# Designing an antibody Fv against a Pseudonocardia monooxygenase

The target was an antibiotic biosynthesis monooxygenase from Pseudonocardia, or possibly one domain of it.

Target sequence: MTVIVITTLHGVTADGLREANRTQDATMQRIVEDARSKGCRHHVFAEAEDGSVVVFDEWTSREDFESFFGGQREIPDVMRAAGASATPTAASYTIIETTDSY

Starting Fv: VH: EVQLVESGGGVVQPGRSLRLSCAASGFTFSSYAMHWVRQAPGKGPEWVAVIFSNGSDTHSADSVKGRFTISRDNSFNTLYLQMNSLGPEDTAVYYCARIPWVPLPGYNGKERYFWGQGTLVTVSS VL: QSVLTQPPSVSGAPGQRVTISCTGSSSKILELVLVHWYQQLPGRAPKLLIFDTKPADSGVPDRFSGSKSGTSASLAITGLQTEDEAYYYCQSNEFFRYAVVFGGGTKVTVL

Predicted structure:
């Protein structure tokens, strides 16, 4: 069942993330290619009006997300570089198929 | 239904080795990180080690680092713990556990938390 | 060596409220974003009771609840019942150290 996973990166700011992207580009590219190969269909960082940073992902299943995340060792280092202060938290949503989906 | 069944416990002398096994069923074993957790008599649980789904990415507690090796065989849905240089401080019930590495609220995490019945390891002379 | 500190015991009469604290060590980095609680009956494996601050499933009585603030968390049992006599453990993760951490446990005694 296709899911959306929204992950909150506690302590990360948009500027911190941009800096991590600048200094960790090769690592971030390896992570996203690994995710794509394991069922990630969409991946974007976003900032809320209060400055909090989230990751929006679309995954082929919850299990695919868990297997990827459990096997990926480089994510904690990138998050630390971006200013992460705590373990990320996430919410998952099963996609509801409707005729207006695209 | 998820089942985790540990085996291989017993009484051993200090300095000896023991290998624990955990047979998994009722879920796609190869998709999950797996843990060993131990509980000494009268004490709280102590995390021992984790192995990620690919079988090569592992971490262990400082108290067992260099002595214990976690491994898995995804073809046979089996988790292992090789315990070397055992001492009295290693006496405990050893549990095989499926614990989410990234705890995710709203992720139905309760269905991700499973523990076996445990197997007792006693280290005594 | 537990990274999470719990009192070794608490007690109460039936119908009373008891609370169990779970506090991160000042000598270690604790990331208490999520704190879970387990109930352990004698001779049994620990069972997940509270997922973060809410009951883990519909079988957990409403009288159990969790709360957290900073590096500290609390399990509350209201309307204490004799069957609540058990060991209770908090659990969290050290994400950046790839570790799961447990509290030392609290015995709840029903008087």
């Amino acid at each position: 069942m296709t899911v959306i996973v929204i992950t909150t990166l506690h302590g990360v700011t948009a500027d911190g993330l941009r800096e991590a992207n600048r200094t960790q580009d090769a690592t971030m590219q390896r992570i996203v290619e690994d995710a794509r190969s394991k069922g990630c269909r969409h991946h974007v960082f976003a900032e809320a009006e209060d400055g909090s940073v989230v990751v929006f992902d679309e995954w082929t299943s919850r299990e695919d997300f868990e297997s990827f995340f459990g096997g990926q060792r480089e994510i904690p280092d990138v998050m630390r570089a971006a200013g992460a202060s705590a373990t990320p938290t996430a919410a998952s949503y099963t996609i509801i198929e409707t005729t207006d989906s695209y | 239904e998820v089942q985790l069944v540990e085996s291989g416990g017993g009484v051993v002398q200090p300095g000896r080795s023991l290998r624990l096994s955990c047979a998994a069923s009722g879920f796609t074993f190869s998709s999950y990180a797996m843990h060993w957790v131990r509980q000494a008599p009268g004490k709280g649980p102590e995390w021992v080690a984790v192995i990620f789904s690919n079988g090569s990415d592992t971490h262990s507690a400082d108290s067992v680092k260099g002595r214990f090796t976690i491994s898995r065989d995804n073809s046979f849905n089996t988790l292992y713990l090789q315990m070397n240089s055992l001492g009295p401080e290693d006496t405990a019930v050893y549990y095989c556990a499926r614990i989410p590495w990234v705890p995710l609220p709203g992720y139905n995490g309760k269905e991700r938390y499973f523990w076996g019945q445990g197997t007792l390891v006693t280290v005594s002379s | 060596q537990s990274v999470l500190t719990q009192p070794p015991s608490v007690s109460g009469a039936p119908g009373q409220r008891v609370t169990i604290s779970c506090t991160g060590s000042s000598s270690k980095i604790l990331e208490l974003v999520l704190v879970h609680w387990y109930q352990q009956l004698p001779g049994r494996a620990p069972k997940l009771l509270i997922f973060d601050t809410k009951p883990a499933d519909s079988g957990v009585p409403d009288r159990f609840s969790g709360s957290k603030s900073g590096t500290s968390a609390s399990l509350a049992i209201t309307g204490l019942q004799t069957e609540d006599e058990a060991y209770y453990y908090c659990q969290s993760n050290e994400f950046f150290r790839y570790a799961v951490v447990f509290g030392g446990g609290t015995k709840v005694t029903v008087l």

The site ran from the target's helical residues between R62 and R80, interrupted by a loop at Q72 and R73, through the A84–P88 loop to the T89–Y93 strand. Antibody numbering is sequential along each chain.

All structures were computed, and every change in binding reflects a model's assessment of the interface rather than a measurement. In each round, a script made substitutions in the best design so far, the incumbent.

## Contacts around the site

Round 1 combined heavy-chain L104→I and Y107→S with light-chain L34→K, and the set appeared unfavorable to predicted binding. L104 had rested against the target's F65 and A90, and Y107 against its R62 and E66, while L34 had no consistent partner. The variant could not be placed reliably, leaving its contacts unknown and the cause unassigned.

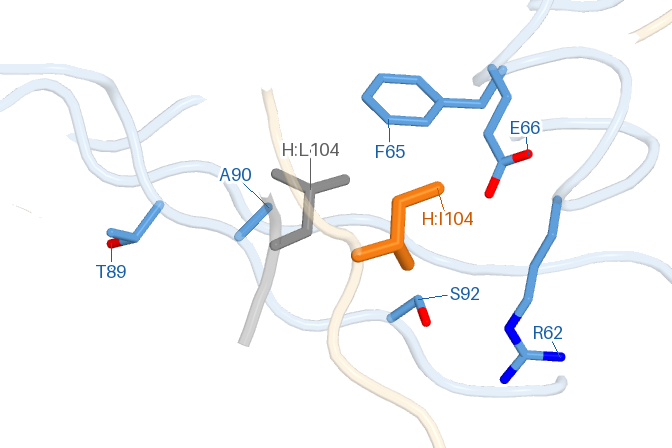
Heavy-chain L104→I overlaid on the earlier pose, with the old side chain gray, the new one orange, and target residues including F65 and A90 blue. Only one of the repeated predictions is pictured each time, with dashes for its possible hydrogen bonds; only those that persist from model to model count as bonds in the text.

What heavy-chain F52→M and light-chain F96→H produced in round 2 was weaker predicted binding. F52 had lain against target G71, and F96 against P76, R80, A84 and A86. No dependable pose emerged. Exchanging phenyl rings for a flexible chain and a smaller, polar ring may have cost nonpolar contact at either spot.

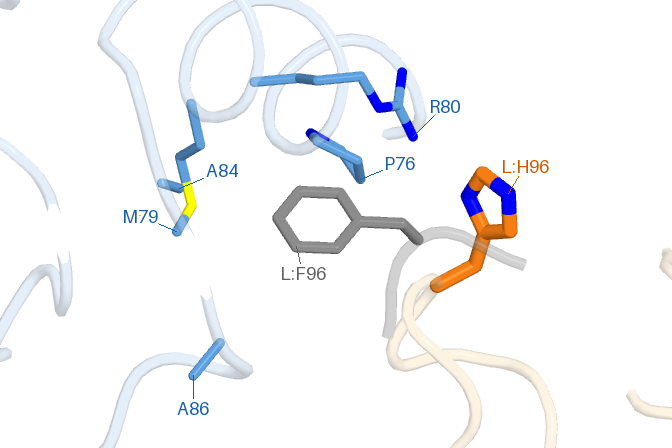
Light-chain F96→H overlaid on the earlier pose, near target P76, R80, A84 and A86.

Round 3 set heavy-chain S31→P and V102→T, with light-chain L34→V, against the incumbent: a predicted near tie. Heavy-chain 31 lost a faint touch on target S67, the more polar T102 left target F69, and V34 grazed target T89. In the shifted pose, heavy-chain R112 stopped packing on target E66, while heavy-chain L104 reached target R62 and light-chain F95 gained a backbone hydrogen bond to target T87. Gains and losses may have cancelled, and the incumbent stayed.

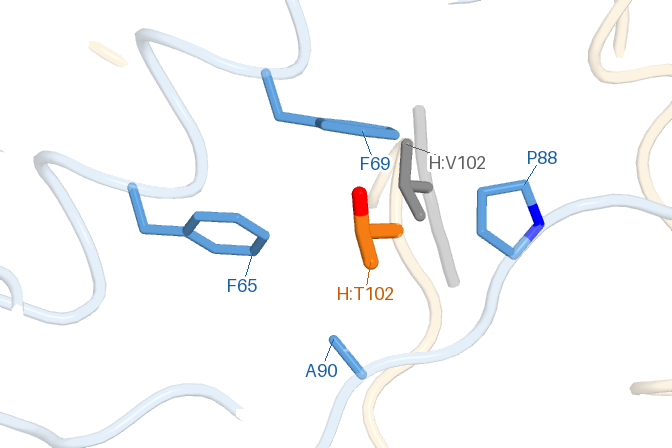
Heavy-chain V102→T beside target F65, F69, P88 and A90.

## CDR-L3 and the neighboring CDR-H3

In round 4, light-chain F95→M and Y98→V seemed to hurt binding in the model. F95 had sat among the target's F69, P76, M79, T87 and P88, a largely nonpolar patch suited to a ring. Y98 had touched target P76 and hydrogen-bonded to the R73 backbone, a bond valine's side chain cannot make. The variant's placement was uncertain, and either change could have been responsible.

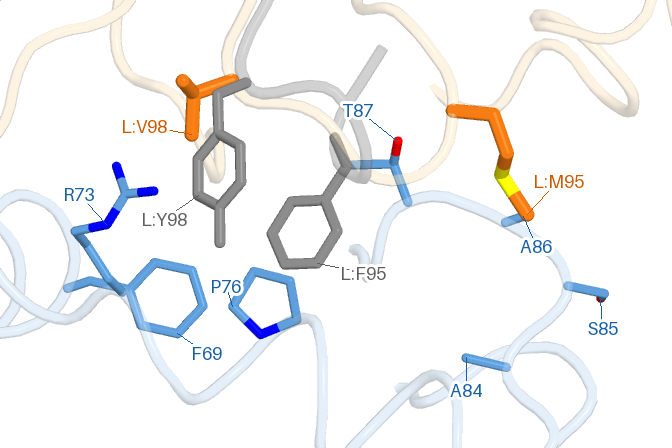
Light-chain F95→M and Y98→V overlaid on the earlier pose, near target F69, R73, P76 and T87.

Heavy-chain L104→I, alone in round 5, left predicted binding essentially unaltered and was not kept. Isoleucine, equal in size and similarly hydrophobic, met target F65 and A90 as leucine had. Round 1's decline therefore probably involved heavy-chain Y107→S, light-chain L34→K or the combination.

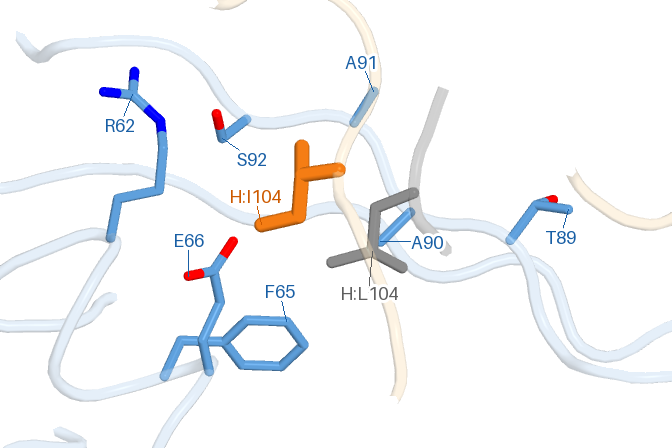
Heavy-chain L104→I beside target R62, F65, E66 and A90.

Round 6 compared light-chain F96→M with the incumbent, and the predicted advantage went to the incumbent. This single change was enough to leave the pose unresolved. Methionine is also hydrophobic, so the surface across target P76, R80, A84 and A86 seemed to need phenylalanine's broad, rigid shape, consistent with round 2.

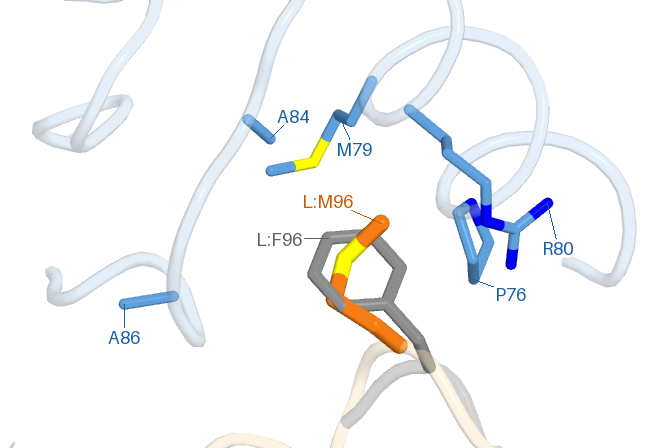
Light-chain F96→M near target P76, M79, R80, A84 and A86.

Heavy-chain R112→L with light-chain Y98→R, in round 7, looked unfavorable to modelled binding. Leucine could not replace R112's salt bridge to target E66, and arginine put a positive charge where tyrosine had approached target R73, itself positive. Either might have mattered, but there was no trustworthy pose to check.

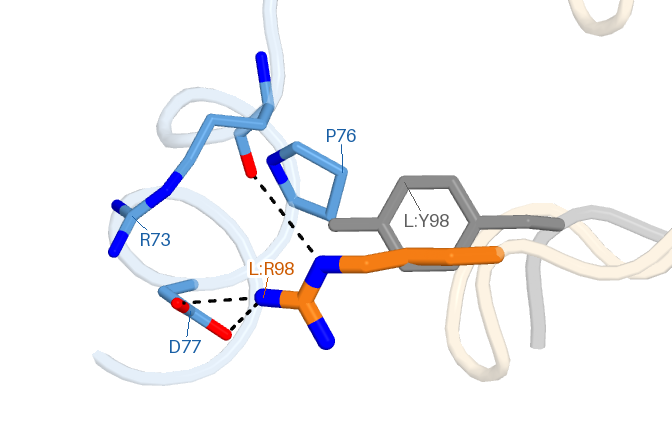
Light-chain Y98→R near target R73, P76 and D77.

Round 8's light-chain N93→T produced about the same predicted binding. Asparagine had no regular contact and threonine only brushed target T87, suggesting a peripheral position. The starting design remained the incumbent.

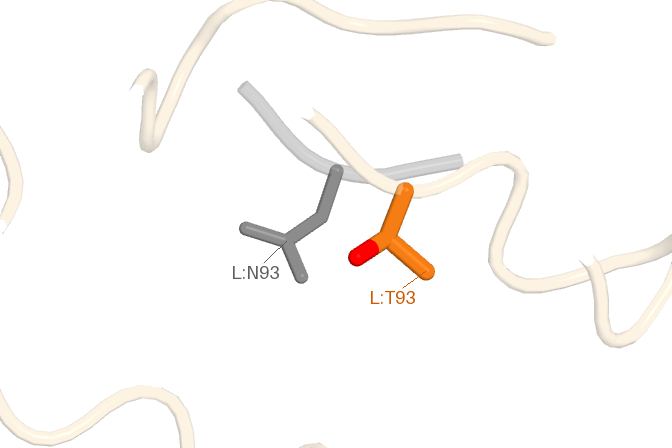
Light-chain N93→T, with no target residue close enough to be drawn.

## CDR-H3 along the target strand

Round 9 tested heavy-chain P105→L and G106→N against the incumbent: a large predicted advantage to the variant. P105 had simply leaned on target A90, whereas L105 packed against T89 and formed a backbone-to-backbone hydrogen bond with A90. Unlike proline, leucine has a backbone NH to offer a strand. G106 had lacked a partner, but N106 met target A91 and hydrogen-bonded to the S92 backbone.

Elsewhere in the heavy chain, S53 gained a backbone hydrogen bond with target G70, V102 reached target P88, and L104 reached target R62. Better pairing with the strand plausibly settled the whole interface, though the two substitutions' shares were unknown. Both were carried forward.

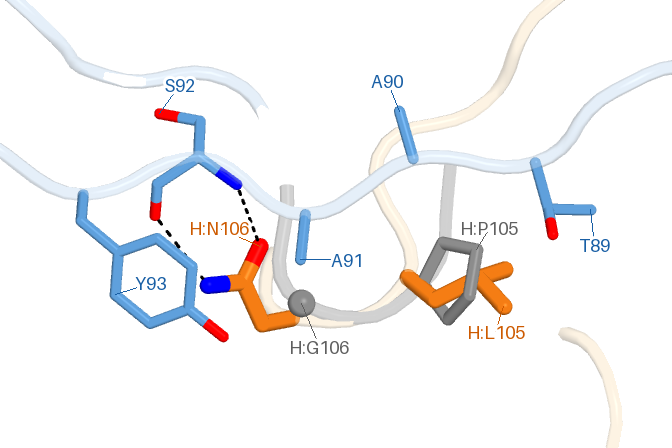
Heavy-chain P105→L and G106→N along target T89 to Y93.

Heavy-chain L104→I returned in round 10 and, in the new incumbent, seemed favorable to predicted binding. Both residues touched target R62, F65, E66 and A90 to S92, so their own contacts did not explain the gain. Heavy-chain Y107 lost a hydrogen bond to target R62, but heavy-chain R112 was also no longer close to that like charge. Isoleucine's strand-favoring branched shape may have helped only once the neighboring residues had changed, which would fit round 5's tie. It was kept.

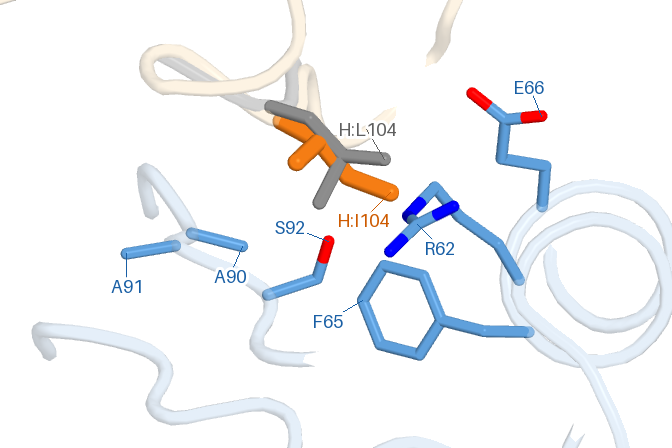
Heavy-chain L104→I among target R62, F65, E66 and A90 to S92.

What heavy-chain I104→F and light-chain Y98→N gave in round 11 was much weaker predicted binding. F104 kept most of isoleucine's partners but lost target E66, and the shorter N98 lost tyrosine's hold on target R73 and P76. The pose moved, bringing some new packing but separating heavy-chain Y32, A33 and F52 from target S67, G70 and R73, respectively. Added bulk, lost reach or both could have been the cause.

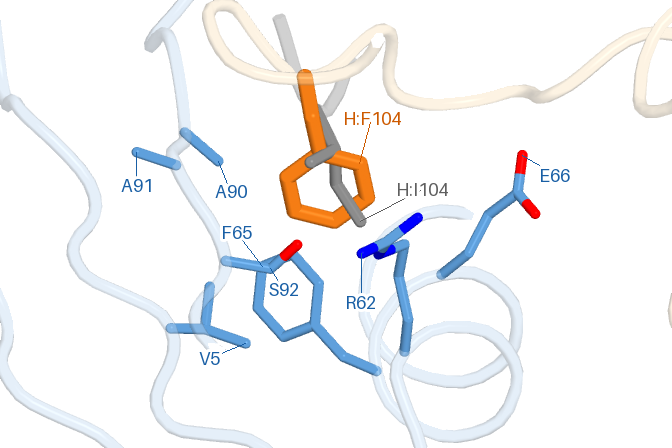
Heavy-chain I104→F beside target R62, F65, E66 and A90.

## The nonpolar patch and its polar flanks

Round 12 matched heavy-chain Y107→P and light-chain F95→Y against the incumbent, which held a large predicted advantage. Proline only skimmed target R62 and S92, where tyrosine had packed against R62. Y95 retained target P76, T87 and P88 but lost M79, perhaps because a hydroxyl suited that nonpolar patch poorly. Heavy-chain S53 also lost a hydrogen bond to the target's G70 backbone. The substitutions' effects could not be separated.

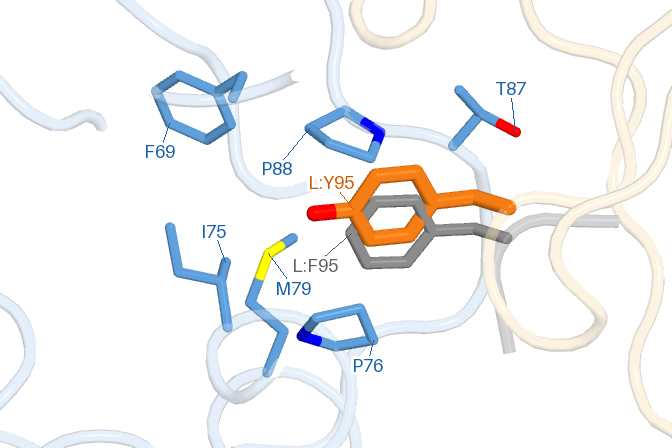
Light-chain F95→Y among target F69, P76, M79, T87 and P88.

In round 13, heavy-chain D57→T and N106→Y appeared strongly unfavorable to computed binding. Neutral threonine gave up the salt bridge to target R73. The bulky Y106 merely grazed target A90 and S92, without asparagine's packing on A91 or hydrogen bond to S92. The pose shifted, and the likeliest explanation was the loss of polar anchors on both sides of the site.

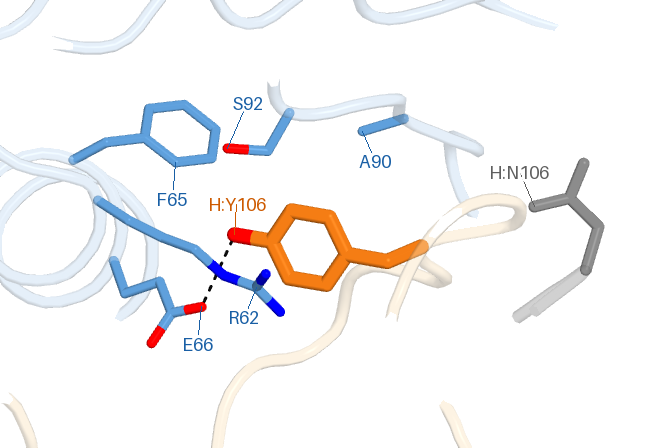
Heavy-chain N106→Y near target A90 and S92, with the old binder overlaid on the new pose.

## The A84–P88 loop and adjoining strand

Heavy-chain V102→I and G109→P with light-chain V33→E produced tighter predicted binding in round 14. I102 kept valine's contacts with target F69 and P88, though not F65. Heavy-chain 109 had no lasting contact before or after, so any effect there was presumably on loop shape. V33 had touched target H10 and A86, whereas E33 packed on A86 and T87 and hydrogen-bonded to both T87's backbone and its side chain. Those bonds offered the most visible explanation, but no substitution was tested alone. All three entered the incumbent.

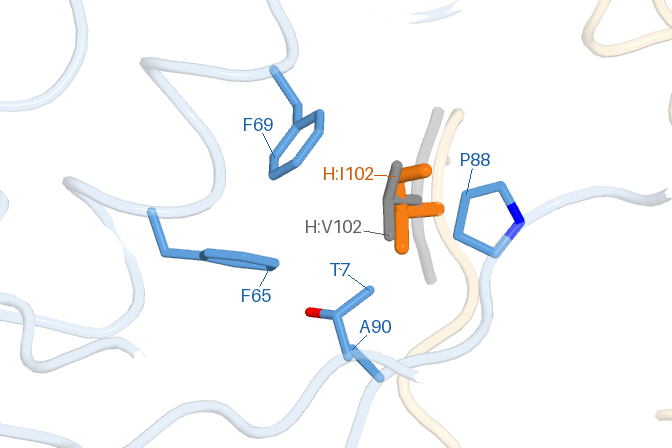
Heavy-chain V102→I beside target F65, F69, P88 and A90.

Round 15 put heavy-chain N106→G and light-chain E33→D against the incumbent, and the prediction heavily favored the incumbent. The shorter aspartate preserved the hydrogen bonds to target T87 but no longer packed on it. Glycine lost target A91 and S92, and heavy-chain L105 came away from target T89. Together with rounds 9 and 13, this suggested that asparagine helped secure the strand, although aspartate may also have contributed to the drop.

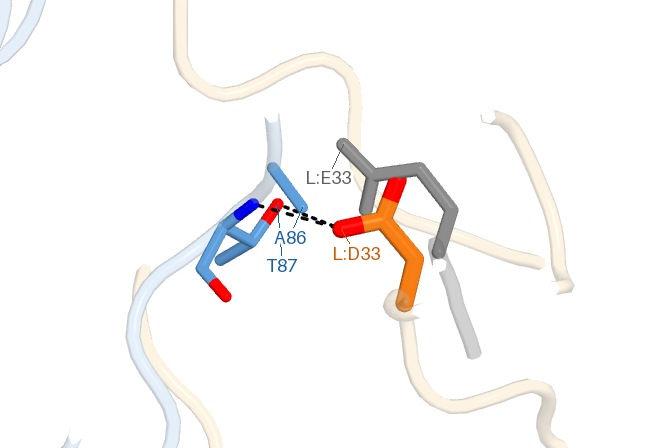
Light-chain E33→D beside target A86 and T87.

Heavy-chain Y32→P, P103→L and Y107→F, in round 16, seemed very unfavorable to predicted binding. Position 32 lost only faint contacts with target E63 and E66. L103 kept the packing on target T87 and the backbone bond with A90, and F107 still met target R62. Such small differences explained little. Altered loop geometry was a possibility: heavy-chain I104 left target R62, heavy-chain R112 approached that like charge, and light-chain F96 left target A86.

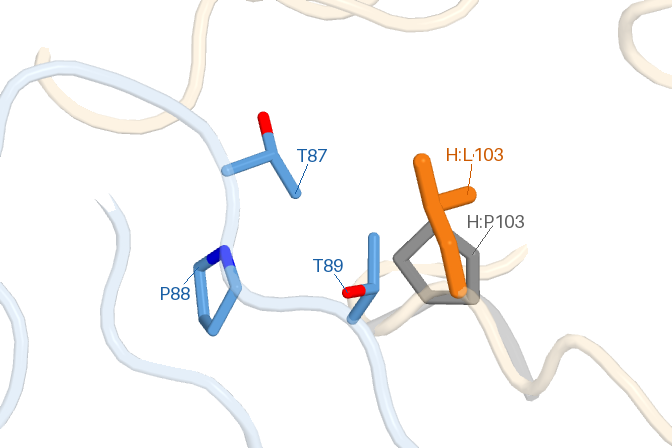
Heavy-chain P103→L beside target T87, P88 and T89.

What heavy-chain I104→F and R112→P with light-chain F96→L produced in round 17 was far weaker predicted binding. In a displaced pose, F104 left target R62 for F69, P88 and T89, retaining F65 and A90 and adding a backbone bond with A90. Proline removed the salt bridge to target E66, and L96 made only glancing contact with target P76 and R80. Heavy-chain W101 also lost target F69. The new contacts apparently did not offset these losses, and the incumbent stayed.

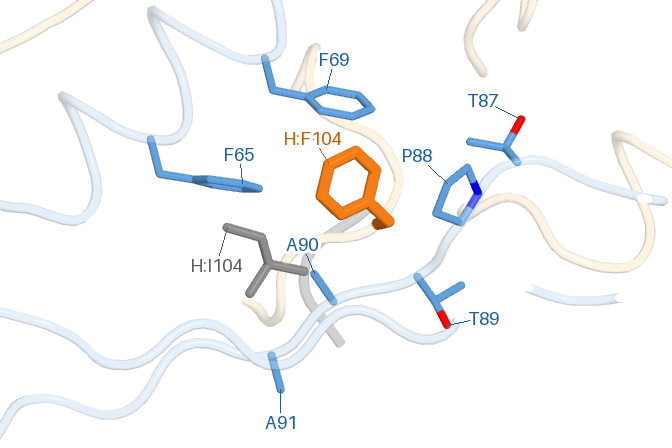
Heavy-chain I104→F among target F65, F69 and T87 to A91.

## The whole interface

The best design came from round 14. It carried heavy-chain V102→I, L104→I, P105→L, G106→N and G109→P, plus light-chain V33→E. Its interface was modelled with confidence, and its predicted binding was far better than the starting design's.

Final Fv: VH: EVQLVESGGGVVQPGRSLRLSCAASGFTFSSYAMHWVRQAPGKGPEWVAVIFSNGSDTHSADSVKGRFTISRDNSFNTLYLQMNSLGPEDTAVYYCARIPWIPILNYNPKERYFWGQGTLVTVSS VL: QSVLTQPPSVSGAPGQRVTISCTGSSSKILELELVHWYQQLPGRAPKLLIFDTKPADSGVPDRFSGSKSGTSASLAITGLQTEDEAYYYCQSNEFFRYAVVFGGGTKVTVL

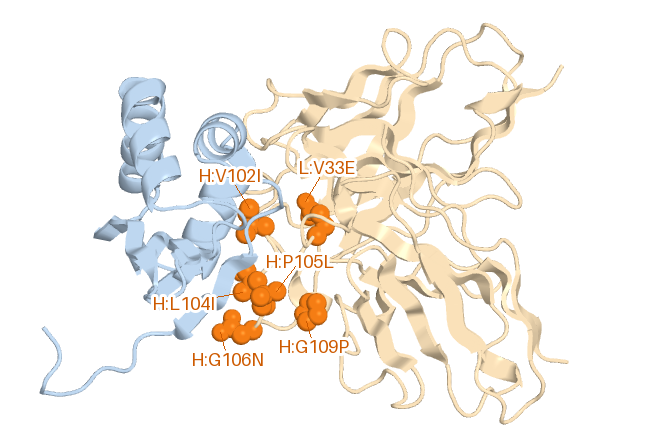
The final complex, with the target pale blue, the binder pale orange, and side chains that differ from the start as orange spheres.

Against this target, the predictions favored a CDR-H3 lying along the strand, with heavy-chain P103 and L105 bonding backbone to backbone with target A90, and a compact amide at N106 reaching the target's S92 backbone. Branched aliphatic residues suited heavy-chain 102 and 104, facing target F69 and F65, respectively.

They also favored aromatic cover around target P76 from light-chain F95, F96 and Y98, alongside the untested heavy-chain W101. The preferred polar anchors were heavy-chain D57 opposite target R73, heavy-chain R112 opposite target E66, and light-chain E33 at target T87.

The clearest thing to avoid was replacing light-chain F96, where methionine alone lowered predicted binding. Evidence from combined substitutions also argued against replacing light-chain F95 or Y98, removing either salt bridge, putting phenylalanine at heavy-chain 104, or changing heavy-chain P103, N106 or Y107.